The target is a transcriptional regulator of the TetR/AcrR family from Aquificaceae.

Target sequence: MVMRTRDLILDEALKLFSEKGIKETTVRDIAKAVGITEGAIYRHFDSKDQIVYELFERYSSQLYELIEKALKKAKGREEQFKGVVMAFLDFAFKKPDAFRYMNIFHYLRGREVRKFKHIPFLLLKDLITGMHAEGVLKTEPEYALAVLTGTLERVFLYKNMGIIKGRKSEVKEKTAELLWKSLVECS

Starting minibinder sequence: MFLYFDPRVQRAVDAFFRALRRLRRDRRRGRDTRRSRRRLIRLLEFLDLNGVGFPLYYVAKYA

Backbone model:
Amino acid sequence: MVMRTRDLILDEALKLFSEKGIKETTVRDIAKAVGITEGAIYRHFDSKDQIVYELFERYSSQLYELIEKALKKAKGREEQFKGVVMAFLDFAFKKPDAFRYMNIFHYLRGREVRKFKHIPFLLLKDLITGMHAEGVLKTEPEYALAVLTGTLERVFLYKNMGIIKGRKSEVKEKTAELLWKSLVECS
Amino acid sequence: MFLYFDPRVQRAVDAFFRALRRLRRDRRRGRDTRRSRRRLIRLLEFLDLNGVGFPLYYVAKYA
Repeated sequence: MVMRTRDLILDEALKLFSEKGIKETTVRDIAKAVGITEGAIYRHFDSKDQIVYELFERYSSQLYELIEKALKKAKGREEQFKGVVMAFLDFAFKKPDAFRYMNIFHYLRGREVRKFKHIPFLLLKDLITGMHAEGVLKTEPEYALAVLTGTLERVFLYKNMGIIKGRKSEVKEKTAELLWKSLVECS
Repeated sequence: MFLYFDPRVQRAVDAFFRALRRLRRDRRRGRDTRRSRRRLIRLLEFLDLNGVGFPLYYVAKYA
């Protein structure tokens, strides 16, 4: 199987950006990692910024689509909520470099995130807002959203560091259950 | 994927990766890493207090 050079450039750039940061990674670094010249990079991309934005678009859209699929599959709010939590963590566990990169991009380029078509956070916000409108939440949607997003980020971090133990499937299910019980009025 | 922007956090994340690069370079060259490690830890502490958890991963891996 032969990967296209453009995809190889994106794959190596993701690794480097997630390992050492965006500003700290040069086009020369990427070219070296791929095994090509800087000139060959520029035949595929106009700039490092194009690589940066295309990577975010790619993985932001992938996560968005996974969450969207979980929402469409579900029958009711409990299944929607738990399915979204598990889809989010499944993405993060299967693509940790991409998830780390998205976090780095968010904190460095956060003003630019709203320019993207597929923003996973907005699907989470829409879910919480809908649950609030139906009277399902224990608390205000701002607190529920903070608990949801904060827990997802910290569970990923602690699992990746070995602080949270157990299989990834068990962690996803436990996190979904804990979040549902903490945020929703059913016992 | 928290939609949040704070210029102080942005600058601290930039500084964090610069400090990480210096630490890794000093280590590769066999130089004293105490100053670069101290800078990195101060940035980790600031970022953690501001809700940014990912720096801990890098400190654990490289420091």

Every effect described here rests on a computed assessment of a predicted complex, so neither structures nor outcomes are measurements.

The first trial, L3D, is predicted to improve binding. Leu3, in the binder's N-terminal loop, lies against target Val113 and Phe121, whereas Asp3 only grazes target Arg114. Binder Met1 also leaves target Phe99, and binder Phe2 loses its backbone hydrogen bond to target His106. A negative charge near Arg114 may outweigh these losses, and the variant becomes the parent for the next trial.

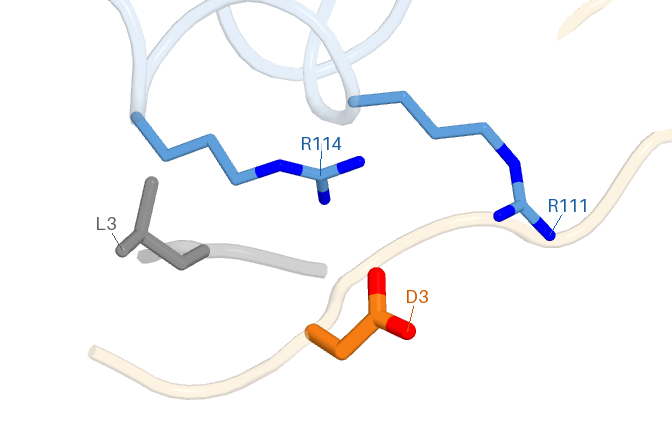
L3D near target Arg111 and Arg114, with the old binder overlaid on the new pose, the old side chain gray, the new one orange and target residues blue. Throughout, dashed lines are the polar contacts of just the one model drawn; the text counts only contacts that most of the models share.

With F17Y, the modelled interface deteriorates sharply. Phe17, on the binder's first helix, nestles among target Lys20, Gly21, Glu24 and Ile104, but the tyrosine variant cannot be placed reliably. Since the only addition is a hydroxyl, the site probably lacks room or a hydrogen-bonding partner for it.

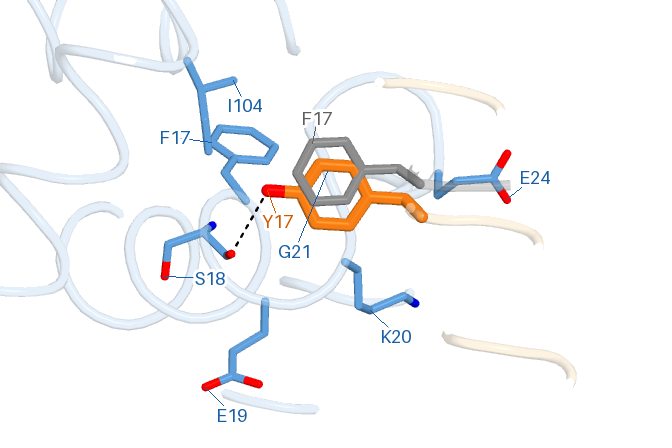
Binder substitution F17Y among target Lys20, Gly21, Glu24 and Ile104.

V13I/R18K is predicted to improve binding and is carried forward. On the first helix, Val13 touches target Leu108, and the larger Ile13 reaches Tyr107 as well. Lys18 settles against target Glu24, which Arg18 only brushed, and binder Tyr4 gains a main-chain hydrogen bond with target Arg111. Fuller hydrophobic packing is a plausible cause, although neither substitution is tested alone.

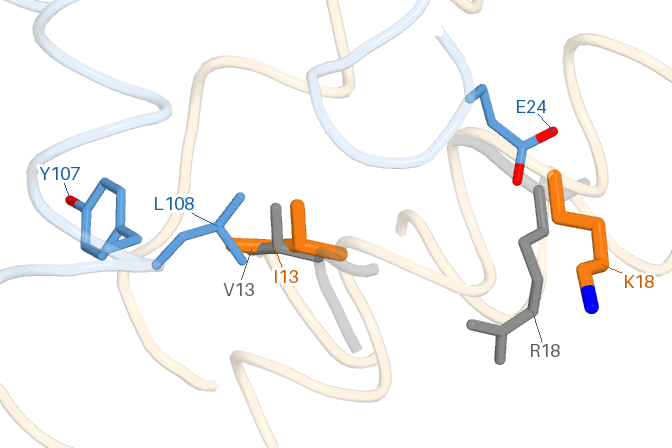
V13I/R18K with target Glu24, Tyr107 and Leu108.

The combination D3T/I13L/L56I is predicted to impair binding. In the parent, Asp3 now forms a salt bridge with target Arg114, which Thr3 exchanges for contact with Arg111. Leu13 keeps target Leu108 but misses Tyr107, while Ile56, on the third helix, meets target Leu157 and Met161 as leucine did. Binder Phe2 also loses target Arg114 and Leu122, and binder Gly51 its backbone hydrogen bond to Tyr107. The contacts suggest positions 3 and 13 as causes without isolating either.

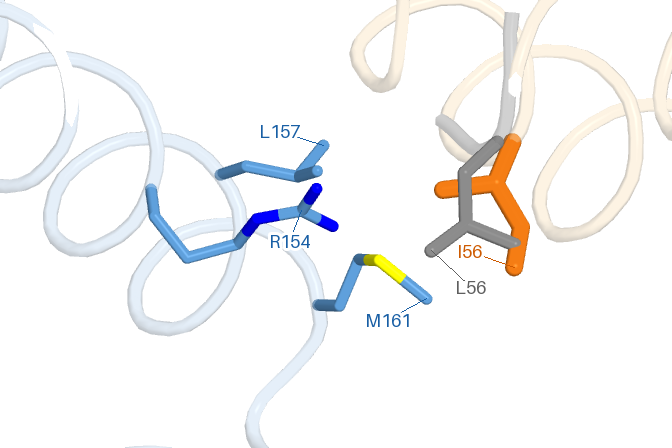
L56I beside target Arg154, Leu157 and Met161.

Under K61R, the modelled interface deteriorates. Lys61, on the third helix, has no stable target partner. Arg61 forms a salt bridge with target Glu19, whose backbone also gains a hydrogen bond from binder Arg24, but the new arginine lies close to target Arg100. Repulsion between these positive charges may cost more than the added bonds return.

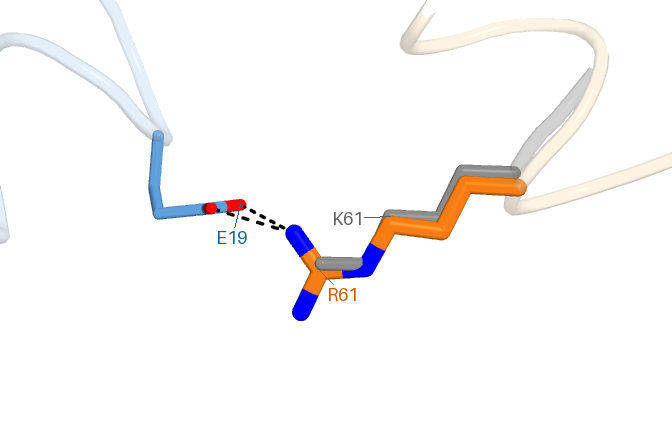
K61R and target Glu19.

R24L/L56W is predicted to impair binding severely. Arg24, on the first helix, rests against target Glu19 and pairs with its charge, whereas Leu24 makes no lasting contact. Trp56 reaches the same target residues as Leu56, namely Leu157 and Met161. Binder Lys61 takes up a salt bridge with Glu19, and binder Tyr4 loses its main-chain bond with target Arg111. The missing arginine, the bulk of tryptophan or both could be responsible.

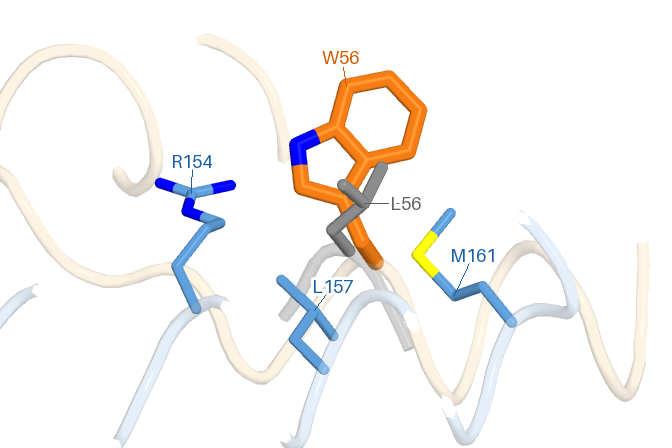
L56W beside target Arg154, Leu157 and Met161.

When M1F/Y58D is introduced, the modelled interface deteriorates greatly, and the binder's placement becomes uncertain. In the parent, Met1 only skims target His106 and Phe121, while Tyr58, on the third helix, covers target Ser18 and Glu19 and hydrogen-bonds to the Ser18 backbone. Aspartate would shorten that reach and bring negative charge toward Glu19, making it the likelier, though unproven, cause.

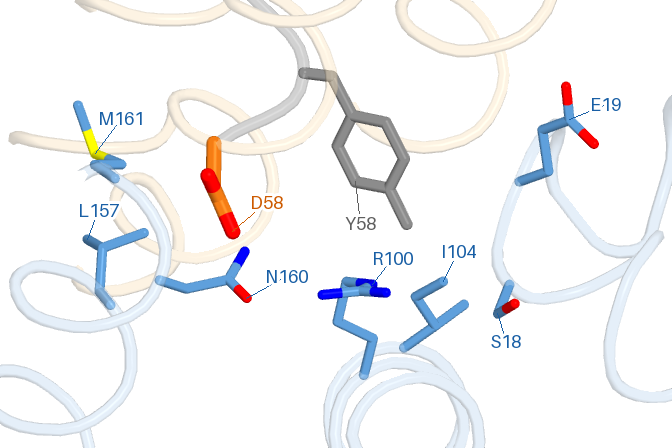
Y58D overlaid on the parent's pose, near target Ser18, Glu19 and Arg100.

F54N is predicted to impair binding heavily. Phe54, on the third helix, lies across target Asn103, Ile104 and Tyr107, and no dependable arrangement emerges with asparagine in its place. A small polar amide presumably cannot replace the ring's broad contact with this largely hydrophobic patch.

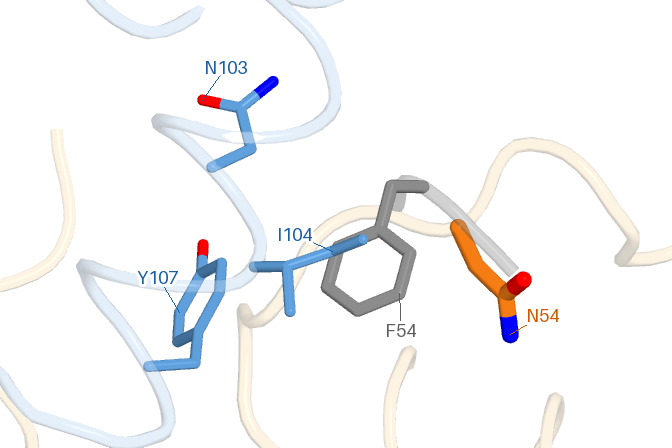
F54N overlaid on the parent's pose, with target Asn103, Ile104 and Tyr107.

In the trial of F2M/Q10F/Y58D, the modelled interface deteriorates drastically. The parent's Phe2 contacts target Arg114, Phe121 and Leu122, and its Gln10, on the first helix, touches target Leu108 and hydrogen-bonds to that residue's backbone. A phenylalanine side chain cannot make this bond, and the tyrosine at target Ser18 is again removed. The variant has no trustworthy pose to interpret, but its resemblance to the earlier Y58D result adds to the suspicion against that substitution.

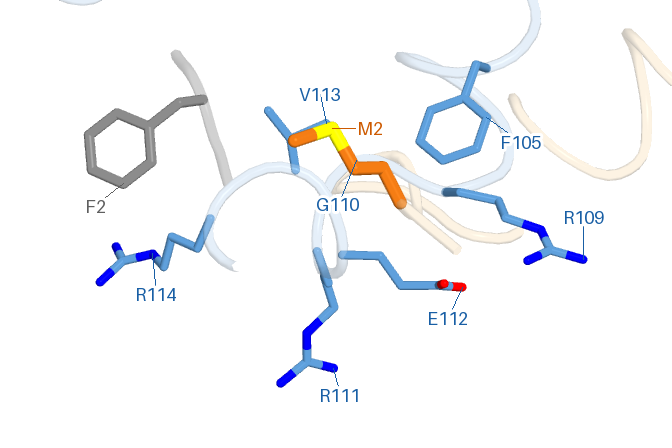
F2M overlaid on the parent's pose, near target Phe105, Arg111, Val113 and Arg114.

Y4L is predicted to impair binding. Leu4 preserves the loop's packing against target His106 and Tyr107, but the main-chain hydrogen bond with Arg111 disappears. Binder Phe2 also parts from target Arg114 and Leu122, and binder Tyr57 from target Asn160. Leucine offers the same backbone groups as tyrosine, so the ring may serve to hold the loop where they can bond.

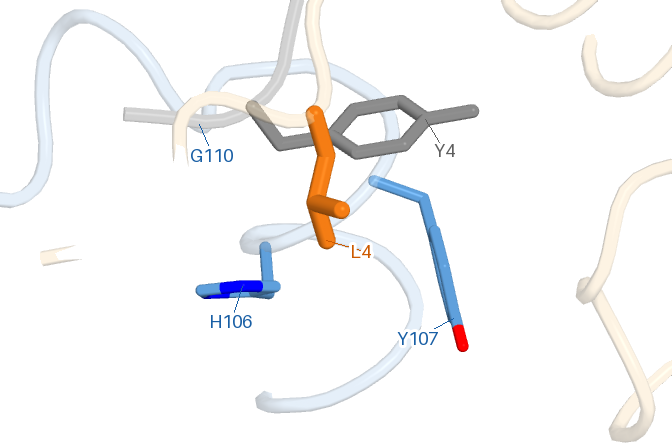
Y4L with target His106, Tyr107 and Gly110.

With V52L, the modelled interface deteriorates steeply. Val52, in the loop before the third helix, leans on target Tyr107, and the leucine variant cannot be positioned with confidence. The contacts do not explain so large an effect, though this loop may need a short, β-branched side chain.

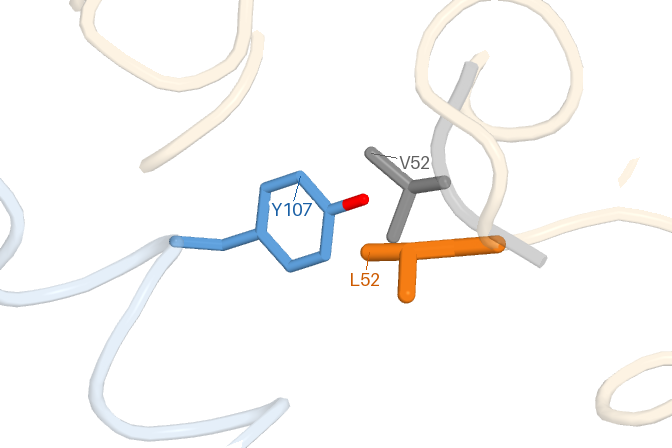
V52L overlaid on the parent's pose, beside target Tyr107.

F2L/F5D/R8A is predicted to improve binding and gives the next parent. Leu2 retains target Arg114 and Leu122 while trading Phe121 for Val113 and Ile119. Asp5 lies against target Arg111, as Phe5 did, and adds a salt bridge to it. Neither arginine nor alanine at position 8 of the first helix engages the target steadily, and binder Gln10 loses its hydrogen bond to target Leu108. The new charge pair is an attractive explanation, but the gain belongs to the substitutions jointly.

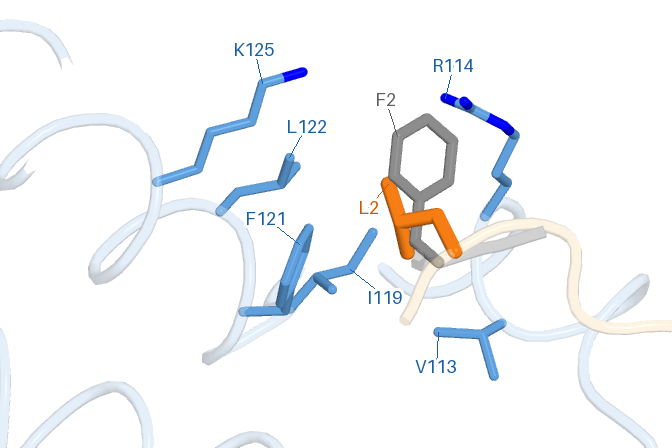
F2L among target Val113, Arg114, Ile119, Phe121 and Leu122.

Q10R/F17R is predicted to impair binding greatly, leaving no reliable pose. In the parent, Gln10 touches target Leu108, and Phe17 sits against target Lys20, Gly21 and Ile104. Arginines would bring charge onto nonpolar surfaces and, at position 17, near a target lysine. This agrees with the sensitivity seen for F17Y, although Q10R may contribute.

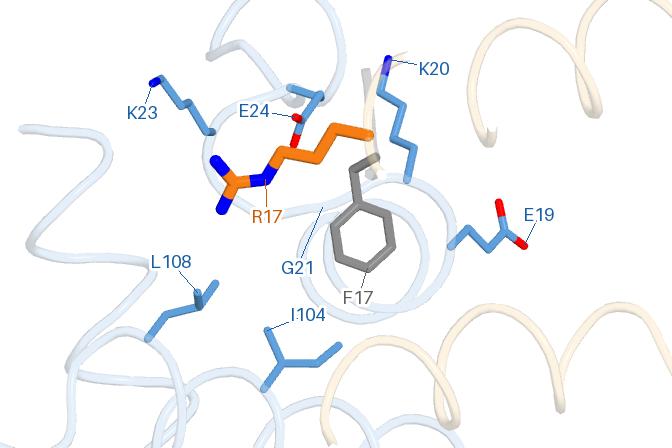
F17R near target Lys20, Gly21, Lys23, Glu24 and Ile104.

With L44A, the modelled interface improves, and the substitution is kept. Position 44, on the binder's second helix, has no persistent target contact before or after, but binder Ala60 now meets target Met161. The smaller side chain may let the binder's helices settle differently, an indirect effect that the contacts cannot establish.

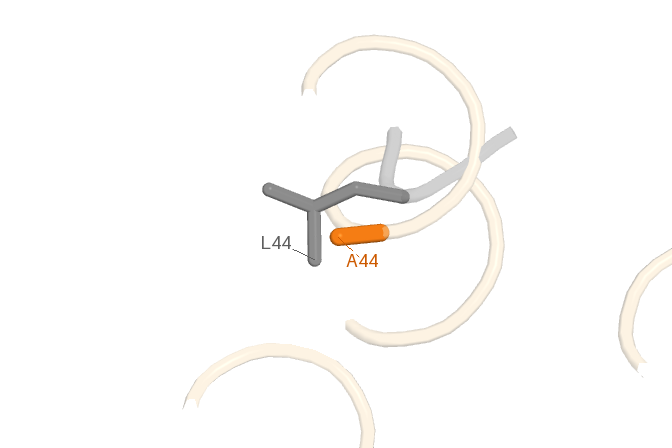
L44A, with no target residue near enough to be drawn.

For Y4N/Q10Y/L20A, the modelled interface deteriorates severely, and the variant's position is unresolved. The substitutions remove Tyr4, which lies against target His106 and Tyr107 and bonds to the Arg111 backbone, along with Gln10 at target Leu108 and the first helix's Leu20, which scarcely reaches target Glu19. Given the Y4L result, loss of the ring probably contributes, but its share is unknown.

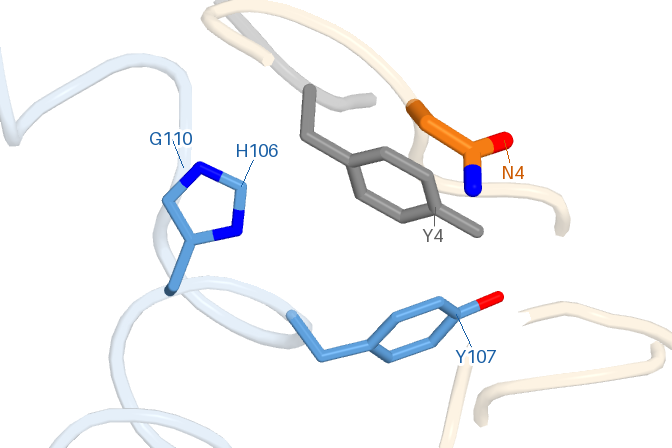
Y4N with target His106, Tyr107 and Gly110.

L2R is predicted to impair binding sharply. Leu2 fits against target Arg114, Ile119 and Leu122, whereas Arg2 finds no stable partner, and binder Tyr58 loses contact with target Arg100. A hydrophobic patch bordered by an arginine is likely a poor place for another positive charge.

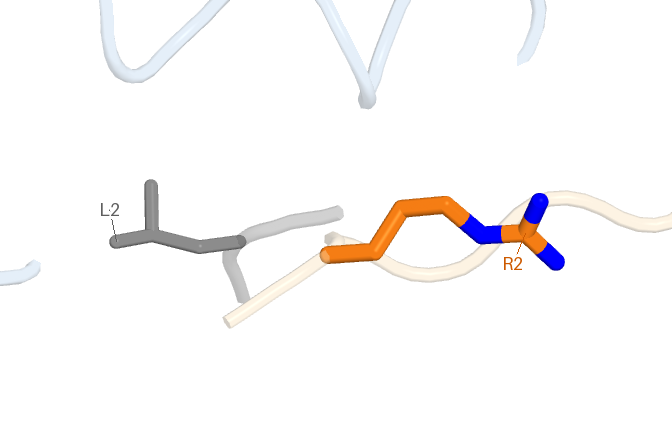
L2R, with the old binder overlaid on the new pose and no target residue near enough to be drawn.

V9I leaves the modelled interface essentially unchanged, and the parent is retained. Neither valine nor isoleucine at this first-helix position holds a target contact, so the extra carbon presumably has little to act on.

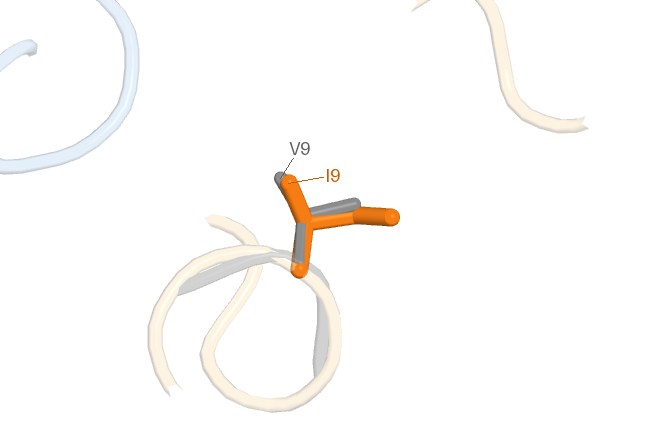
V9I, with no target residue within drawing distance.

The best design overall carries F2L/L3D/F5D/R8A/V13I/R18K/L44A, which together are predicted to improve binding greatly over the start and give a confidently modelled interface.

Final sequence: MLDYDDPAVQRAIDAFFKALRRLRRDRRRGRDTRRSRRRLIRLAEFLDLNGVGFPLYYVAKYA

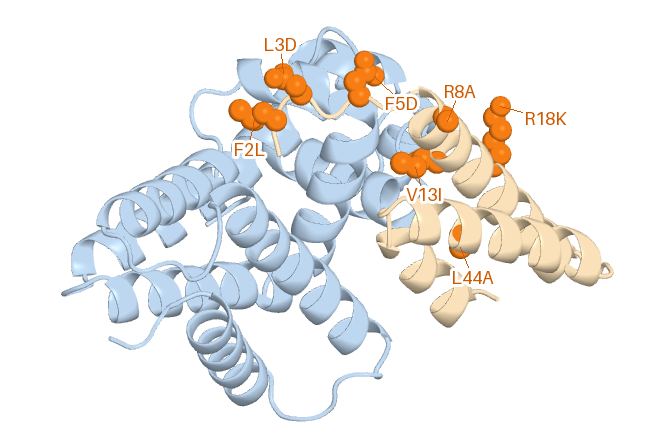
The whole final complex, with the target pale blue, the binder pale orange and side chains that differ from the start as orange spheres.

The predictions favor a binder with closely fitted nonpolar side chains at the center of the interface: Phe17 against target Lys20, Gly21 and Ile104, Phe54 across Asn103, Ile104 and Tyr107, and compact Val52 beside Tyr107. Binder Ile13, at target Tyr107 and Leu108, and binder Tyr58, at target Ser18 and Glu19, appear to extend this surface, although the evidence for both comes from combined substitutions. In the N-terminal loop, the preference is for a hydrophobic residue at position 2, tyrosine at position 4, and aspartates at position 3 and, less certainly, position 5, facing target Arg114 and Arg111 respectively.

Around these positions, the best model pairs binder Asp14, Arg21, Arg24 and Asp48 with target Lys23, Glu24, Glu19 and Arg154 respectively, though none of these salt bridges is tested alone. Away from the contact surface, alanine is favored over leucine at binder position 44. The predictions argue against polar or charged replacements at binder positions 2, 17 and 54, loss of the ring at position 4, a longer side chain at position 52, and an arginine at position 61, where reaching target Glu19 also means approaching target Arg100.